A nanobody against the helical face of a DUF47 family protein: predicted effects of successive mutations

A tryptophan on a helix is the most distinctive feature of the site studied here, on a DUF47 family protein from the Asgard group. Around it lie small and oily residues, several polar ones, and both acidic and basic side chains, so a binder has to satisfy greasy and charged neighbors at once. The binder is a nanobody of 112 residues. No experiment stands behind what follows: structures and effects on binding alike are computed by models. Each step starts from the running best, which changes only when a variant is predicted to improve on it. Residues are numbered sequentially along each chain, not by an antibody scheme.

Target sequence: MSRNEDLDLEEDITLLISKVLASIREQIQWVVAIESGPVAPEVDKMLAQFDERNDYHSIVLHQRVITNKTDGLNPRELQLFISSYDLIIRLLNKLGHRLGLVMLEDWINEHLNNLLESLDHAFQLVENIVDPTESCSASDALKDVMKVQHDSEHAHLKFLRKLYSVDRGARILTQAEAIDLTIMEAIDQTSRLAQRSLVLFKNSSNTV

Starting nanobody: EVQLVESGGGLVQAGGSLRLSCVASGIDIKDYSIAWYRQPPGNERDWVATIFGDLTVYADSVKGRFTVSRDNAKNTLYLQMNSLEPEDTATYYCWDERNKIWGQGTLVTVSS

This is the structural model for those sequences.
């Protein structure tokens, strides 16, 4: 039985980190897939499933830090990395609860979905820093994450200009801006996670 | 153009089993959150179960009796219904949460 959290996992730490990141990215992709869906027991149940898996992964990684079984990774940097992705998980949970509370105009949904796709892409680039390919250096991946962050900031500003250009009800404005800002924060935290990943793996990509 | 087509409904005795199918076109169901809903006669549609990736969630009224599965090669979602009760009598629908598309439904009647 492979679920004794204190005793079971002597797996390579890089594989564990990759599983954690894949789990978080699957949650991002679920948020993309549900868009402005209904607020129902379904959302709470799905988020609980993601939480159970994410909590298990976080506990395992914390145990590796505590026992200094980090396979050469700096334990302090690993702890900072864990704290960084925990922020992203909390933002994804907030997004899951906020989607579908108010019906939004198609152009608003298009903007929000584009930001979610940018978040997904930024997170994929973090995965590339942790598990690099021959074609992408860790430094290039970080540069690309920063470009996604900057492009998203421009899209956000254009969105706000259009959102406030016409009188809308307070429910629409509050919902739309809350979701937009939460995604923007998740993108920002993903860029910070990319920076933490680079430090944690010390440019372990095949180009550094 | 997303389409969902349910099938496999019919008449079954209480305690029996039935497997429903939902065939999707216009999307790749592995990338979407797809749900089963049911509408009892004269009532609102009730959420039954949802699948996304490897995760499945169920309404409390069906947990332990119903199982959702997916065949990605056939682009098909399944609902295995066991230990059926007369209260499970309903028209069963697939729902694509992102595109907001319902299937046409398939009727399940559970006789006592």
């Amino acid at each position: 039985m492979s679920r004794n959290e204190d005793l079971d996992l002597e797996e390579d730490i890089t594989l564990l980190i990759s599983k954690v990141l894949a789990s978080i990215r699957e949650q991002i992709q679920w948020v993309v897939a549900i868009e402005s869906g209904p607020v129902a027991p379904e959302v709470d149940k799905m988020l609980a499933q993601f939480d159970e898996r994410n909590d298990y992964h976080s506990i395992v990684l914390h145990q590796r830090v505590i026992t200094n079984k980090t396979d050469g990774l700096n334990p302090r940097e690993l702890q900072l990395f864990i704290s960084s992705y925990d922020l992203i998980i909390r933002l994804l949970n907030k997004l899951g609860h906020r989607l579908g509370l108010v019906m939004l105009e198609d152009w608003i949904n298009e903007h929000l979905n584009n930001l979610l796709e940018s978040l997904d892409h930024a997170f994929q680039l973090v995965e590339n820093i942790v598990d690099p390919t021959e074609s992408c250096s860790a430094s290039d991946a970080l540069k690309d994450v920063m470009k996604v962050q900057h492009d998203s900031e421009h899209a956000h500003l254009k969105f706000l200009r259009k959102l406030y250009s016409v009188d809308r009800g307070a429910r629409i404005l509050t919902q739309a801006e809350a979701i937009d800002l939460t995604i923007m924060e998740a993108i920002d935290q993903t860029s910070r996670l990319a920076q933490r990943s680079l430090v944690l793996f010390k440019n372990s990509s095949n180009t550094v | 153009e997303v389409q969902l087509v349910e099938s496999g409904g019919g008449l079954v005795q209480a305690g029996g089993s039935l497997r429903l199918s939902c065939v999707a076109s216009g999307i790749d169901i592995k990338d979407y959150s797809i749900a089963w809903y049911r509408q009892p006669p004269g009532n609102e549609r009730d959420w039954v179960a949802t699948i996304f990736g490897d995760l499945t969630v169920y309404a409390d009224s069906v947990k332990g009796r119903f199982t959702v599965s997916r065949d990605n090669a056939k682009n098909t979602l399944y609902l295995q219904m066991n230990s059926l009760e007369p209260e499970d009598t309903a028209t069963y629908y697939c729902w694509d949460e992102r595109n907001k598309i319902w299937g046409q439904g398939t009727l399940v009647t559970v006789s006592s």

The tryptophan is the target's W30, with E26, Q29, A33 and I34 on the same stretch of the site. A loop from S36 to E42 leads to a second helical patch, K45, M46, Q49, F50 and R53. In the starting design, CDR2 does most of the work. F52 lies against E26, Q29 and W30; L55 covers M46, Q49 and F50; V57 sits on K45 and M46; and T50 hydrogen-bonds to E42. Framework residue W47 covers P41, E42 and K45, while D60 forms a salt bridge with K45. In CDR3, R98 pairs with E117 and K100 reaches the backbone of S36, but E97 sits close to E42, acid beside acid.

The first step makes F52V/E97A/K100H, one mutation in CDR2 and two in CDR3. The variant is expected to be a far weaker binder, and the running best stays. F52 had covered E26, Q29 and W30, and K100 had held the backbone of S36; the model finds no reliable placement for the variant, so its new contacts are unknown. Valine offers less surface than phenylalanine and no aromatic ring, which may matter beside W30, though the three mutations cannot be separated.

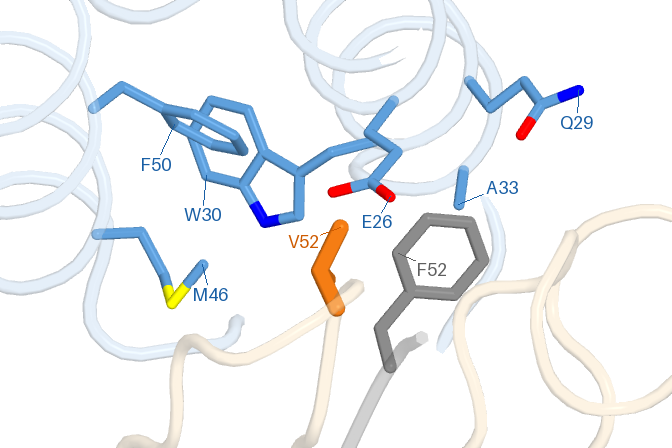
F52V beside the target's E26, Q29, W30, A33, M46 and F50, with the old side chain gray, the new one orange and the target's residues blue. Each close-up shows one of several predicted models, with close polar atoms joined by dashes; the discussion ignores those that don't recur across predictions.

The second step is Y32R/V57H, in CDR1 and CDR2. It is predicted to bind far more weakly and is set aside. Y32 has no steady contact with the target, whereas V57 rests on K45 and M46. No trustworthy pose emerges. Histidine is more polar than valine and may suit this partly oily contact poorly, but arginine at 32 could also contribute.

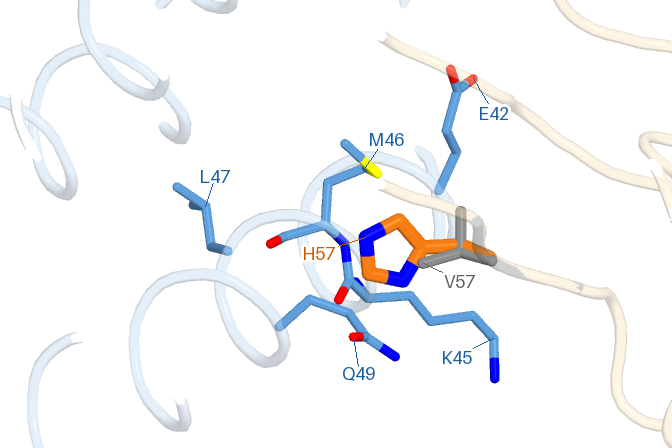
V57H, laid onto the earlier design's pose, near the target's E42, K45, M46, L47 and Q49.

Next comes Y32F/D54E/L55D. This variant, too, is expected to be a far weaker binder, so the starting design remains the running best. Y32 lacks a steady contact and D54 only grazes E26, but L55 covers M46, Q49 and F50. The model cannot place the variant with confidence. A likely reason is that aspartate puts a charge where leucine had met the oily M46 and F50.

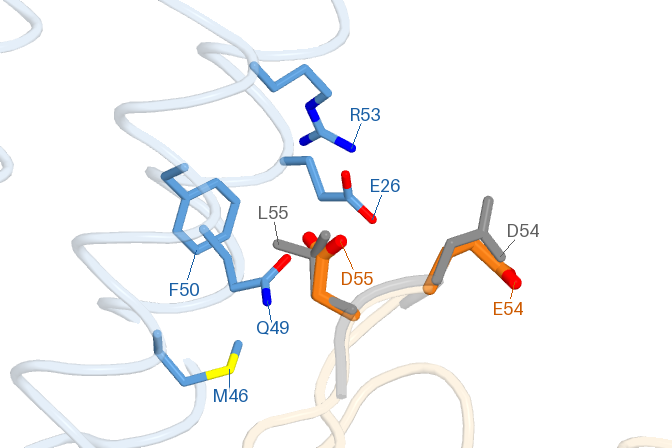
L55D and D54E, laid onto the earlier design's pose, near the target's E26, M46, Q49, F50 and R53.

The fourth step combines D31W in CDR1 with F52I and L55H in CDR2. Predicted binding is again far weaker, and the variant is dropped. D31 makes no steady contact, so the two CDR2 mutations touch the known interface: F52 on E26, Q29 and W30, and L55 on M46, Q49 and F50. With no dependable pose, the loss can only be inferred, perhaps from replacing an aromatic and an oily side chain together.

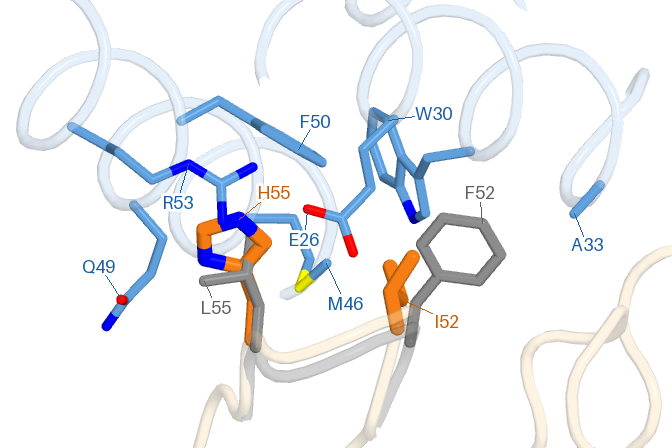
F52I and L55H, laid onto the earlier design's pose, near the target's E26, W30, A33, M46, Q49, F50 and R53.

The fifth step is a single mutation, G53R, in CDR2. It is expected to be a stronger binder and becomes the running best. G53 had only brushed E26; R53 lies against E26 and hydrogen-bonds to Q29, while the backbone of T56 gains a hydrogen bond to Q49. Arginine's positive charge is a natural match for the acidic E26, and here no other mutation shares the credit.

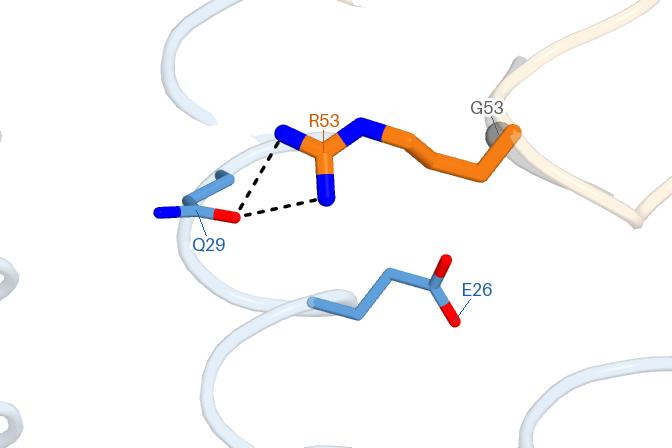
G53R beside the target's E26 and Q29.

On that background, the sixth step makes S33Y in CDR1 and E97Q/R98N in CDR3. The triple variant is predicted to be a stronger binder and is carried forward. S33 had made only slight contacts; Y33 spreads over W30, A33, I34 and E42 and hydrogen-bonds to E42. Q97 removes the negative charge near E42 but touches its neighbors only lightly. N98 gives up the salt bridges R98 had made with E35 and E117, so the gain comes despite a real loss. The larger aromatic contact and the relieved repulsion may both help, in unknown shares.

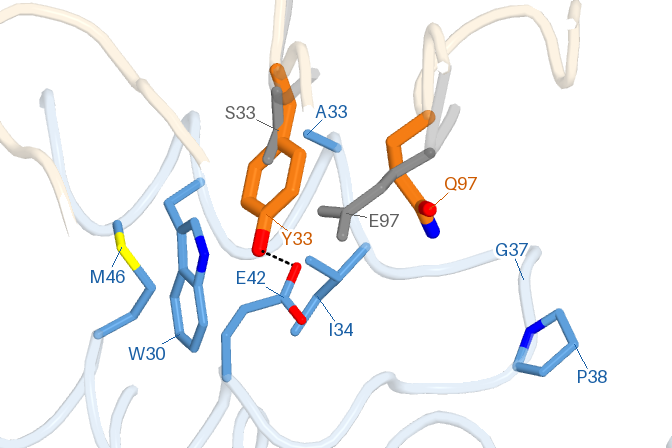
S33Y and E97Q beside the target's W30, A33, I34, G37, P38, E42 and M46.

The seventh step is Y32L/R53Y. It is expected to be a stronger binder again and replaces the running best. L32, like Y32, has no steady contact. Y53 keeps what R53 had, contact with E26 and a hydrogen bond to Q29, and the side chain of Q97 now bonds to the backbone of A33, though F52 loses its contact with E26. The contacts at 53 barely differ, so they do not explain the gain.

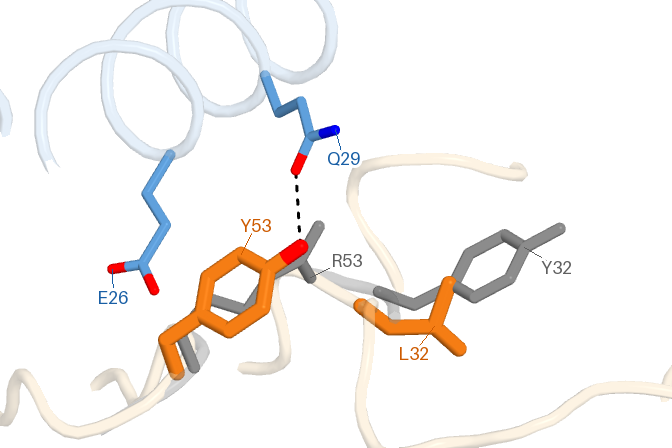
R53Y and Y32L near the target's E26 and Q29.

The eighth step changes D28N/Y33D/I34M in CDR1 and Y53I in CDR2. The variant is predicted to bind far more weakly and is not kept. Neither D28 nor the binder's I34 has a steady contact, but Y33 covers W30, A33, I34, E42 and M46 and bonds to E42, and Y53 serves E26 and Q29. No reliable pose results. Aspartate at 33 would bring a negative charge toward E42, a plausible source of trouble.

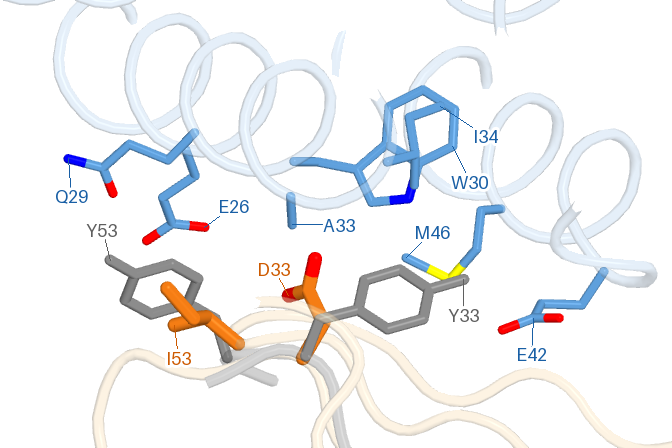
Y33D and Y53I, laid onto the earlier design's pose, near the target's E26, Q29, W30, A33, I34, E42 and M46.

The ninth step is Y53L/L55Q/V57S in CDR2 with K100T in CDR3. It is expected to be a far weaker binder, and the running best stands. The model moves the nanobody to a different part of the target: Q55 meets S139 and L142, S57 meets K143 and M146, L53 only grazes L198 and V199, and T100 contacts nothing steadily. Making 55 and 57 polar removes oily surface that had faced M46 and F50, which may be why the original site is abandoned.

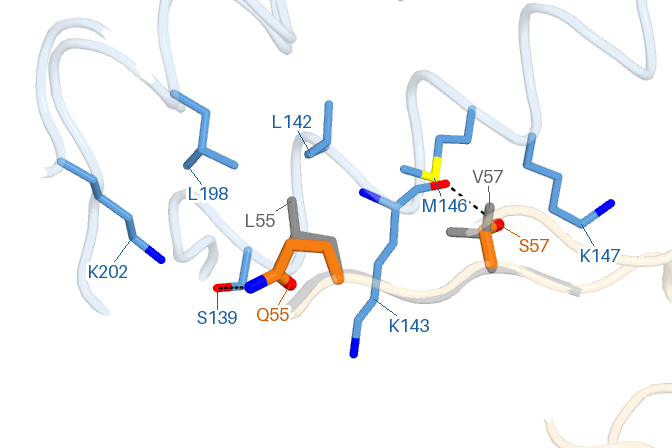
L55Q and V57S near the target's S139, L142, K143, M146, K147, L198 and K202, with the old binder laid onto the new pose.

The tenth step is T50N alone, in CDR2. This one substitution is predicted to make binding far weaker, and it is rejected. T50 hydrogen-bonds to E42 and lies against it; N50 only skims E42 and M46, and V57 loses its contact with E42. Asparagine is polar too, so polarity alone is not enough here; the lost bond to E42 is the likeliest cause.

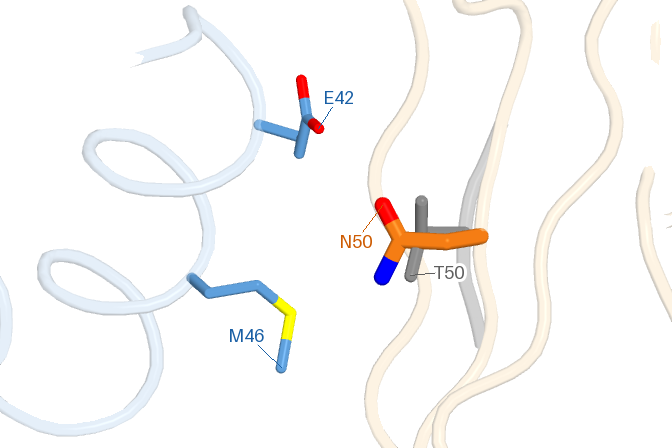
T50N beside the target's E42 and M46.

The eleventh step makes Y53R/Y58K in CDR2 and N98W/K100H in CDR3. It is expected to be a weaker binder and is not adopted. R53 retains the contacts of Y53, K58 still only grazes K45, W98 gains V32 and A33, and H100 holds the backbone of S36 while touching G37 and P38. Against these, Q97 loses its bond to the A33 backbone and F52 its contact with Q29. The contacts, as many gained as lost, do not clearly explain the decline.

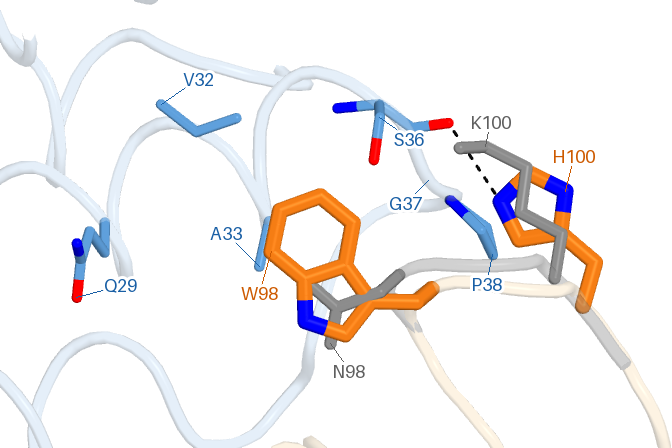
K100H and N98W near the target's Q29, V32, A33, S36, G37 and P38.

The twelfth step is D28N/Y33S/Y53G/L55I. Its predicted binding is about the same, so the running best is unchanged. S33 gives up most of the broad contact of Y33 but bonds to W30, and G53 merely grazes E26. I55 covers M46, Q49 and F50 just as L55 did. Elsewhere F52 regains E26 and Q97 bonds to E42, which may offset the losses.

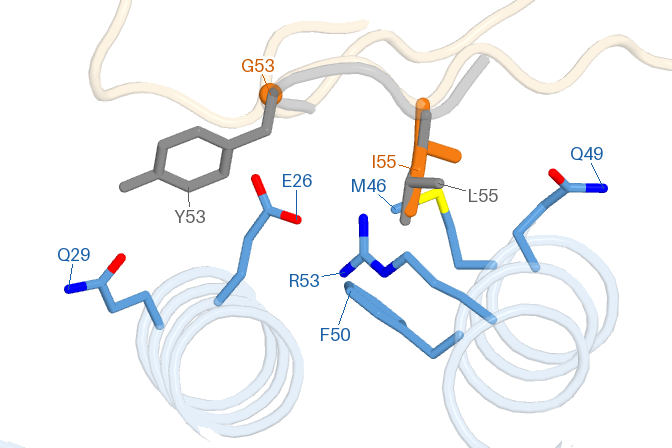
L55I and Y53G near the target's E26, Q29, M46, Q49, F50 and R53.

The thirteenth step pairs Y33H with Y53L. It is predicted to be a weaker binder and goes no further. H33 keeps A33 and the hydrogen bond to E42 but loses W30, I34 and M46; L53 still touches E26 but cannot hydrogen-bond to Q29 through its side chain. Binder D54 now bridges to the target's R53 yet sits near the like-charged E26. The smaller contact at 33 and the lost bond at 53 are both reasonable suspects.

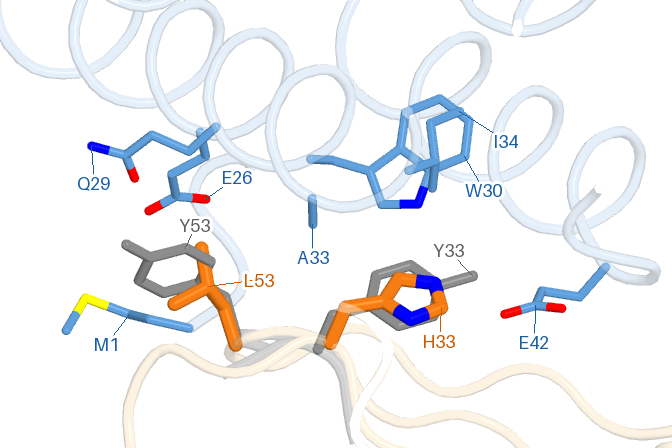
Y33H and Y53L near the target's M1, E26, Q29, W30, A33, I34 and E42.

The fourteenth step is Y53R/Q97M. It, too, is expected to be a weaker binder and is left behind. R53 again matches the contacts of Y53, and Y33 gains a hydrogen bond to W30. M97 still lies against A33 but drops the bond Q97 made to its backbone, as methionine's nonpolar side chain would suggest. That loss may account for the result, although R53 is not cleared.

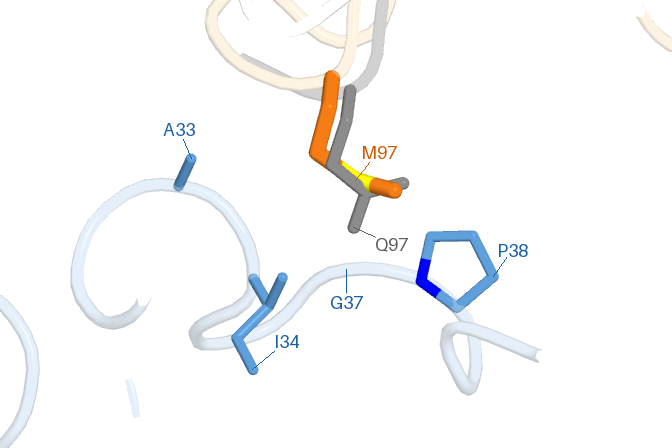
Q97M near the target's A33, I34, G37 and P38.

The fifteenth step, L55V/V57L, trades sizes between two oily CDR2 positions. Predicted binding is weaker, and the running best holds. V55 keeps M46 and Q49 but loses F50, while L57 covers the same E42, K45, M46 and Q49 as V57. Q97 also loses its bond to the A33 backbone. Valine's shorter side chain probably explains the lost contact with F50.

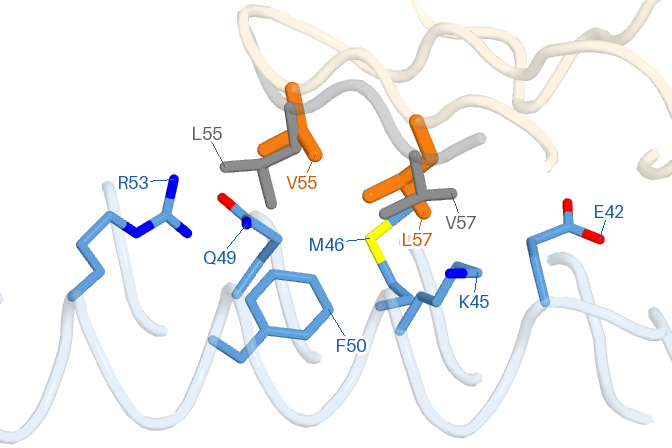
V57L and L55V near the target's E42, K45, M46, Q49, F50 and R53.

The sixteenth step makes D28S/D31T/I34M in CDR1 and Q97Y in CDR3. It is expected to be a stronger binder and becomes the running best. The three CDR1 positions have no steady contact before or after. Y97 exchanges A33 for A40 and E42, adding a hydrogen bond to E42, and Y37, F52 and N98 gain contacts with P41, E26 and A33. Tyrosine can offer both an aromatic face and a polar group, which suits this spot, but the CDR1 mutations may also contribute.

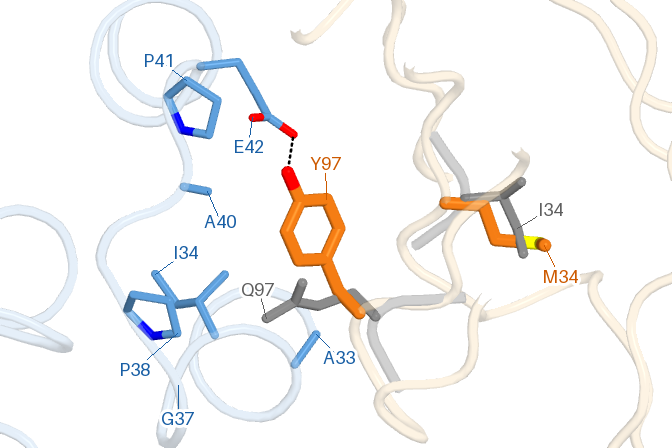
Q97Y and I34M near the target's A33, I34, G37, P38, A40, P41 and E42.

The seventeenth step is Y33T/T50Y/T56V/Y97D. It is predicted to be a far weaker binder and is discarded. Y33, T50 and Y97 all hydrogen-bond to E42 in the running best, while T56 only grazes Q49. The variant has no dependable pose. D97 would return an acid to the neighborhood of E42, a likely but unproven part of the problem.

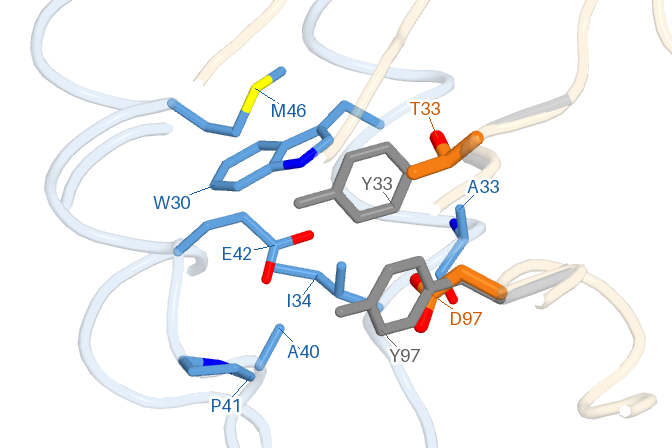
Y33T and Y97D, laid onto the earlier design's pose, near the target's W30, A33, I34, A40, P41, E42 and M46.

The eighteenth step is S28N/Y33D/Y53I/Y97Q. Binding is again expected to be far weaker, and the variant is not kept. S28 has no steady contact, but the other three positions lose tyrosines that meet W30 and E42, E26 and Q29, and A40 and E42. Once more no pose can be trusted. An acid at 33, facing E42, is a plausible contributor alongside the lost aromatic surface.

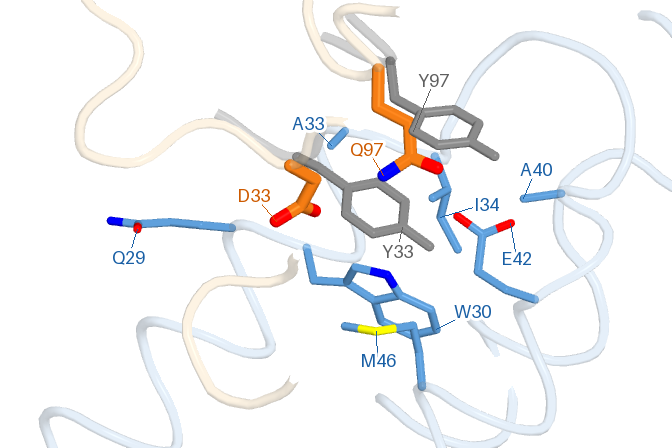
Y33D and Y97Q, laid onto the earlier design's pose, near the target's Q29, W30, A33, I34, A40, E42 and M46.

The overall best is therefore the variant from the sixteenth step, expected to be a far stronger binder than the starting nanobody.

Final nanobody: EVQLVESGGGLVQAGGSLRLSCVASGISIKTLYMAWYRQPPGNERDWVATIFYDLTVYADSVKGRFTVSRDNAKNTLYLQMNSLEPEDTATYYCWDYNNKIWGQGTLVTVSS

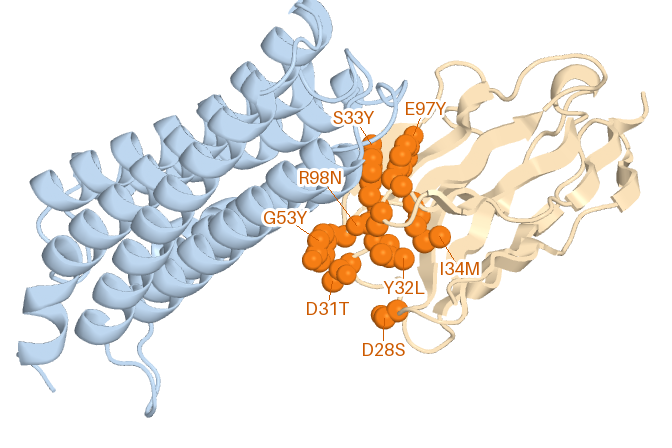
The whole final complex, with the target pale blue, the binder pale orange and the side chains that differ from the start shown as orange spheres.

Taken together, the predictions favor a binder that covers W30 and the M46 and F50 patch with oily or aromatic side chains while answering E42 with neutral hydrogen-bonding groups. T50 has the clearest case, since changing it alone to asparagine is costly. Phenylalanine at 52 looks worth keeping: valine and isoleucine both appear in far weaker variants, though never alone. Position 55 favors leucine, or perhaps isoleucine; aspartate, histidine and glutamine accompany large losses, and valine a smaller one. Valine at 57 is the safest choice, as histidine, serine and leucine all come with losses. At 53, arginine clearly improves on glycine, and tyrosine appears better still, but the variant with glycine restored, alongside other mutations, is about equal, so that preference is tentative. Tyrosine at 33 carries the same doubt, because serine also appears in that equal variant. Tyrosine is favored at 97, where it arrived with other mutations. Lysine at 100 is best left alone, and D60, never varied, keeps its salt bridge with K45. The main thing to avoid is an acid at 33 or 97, facing E42, or at 55, against the oily patch; each such variant is predicted to be far weaker, though none tests the acid alone.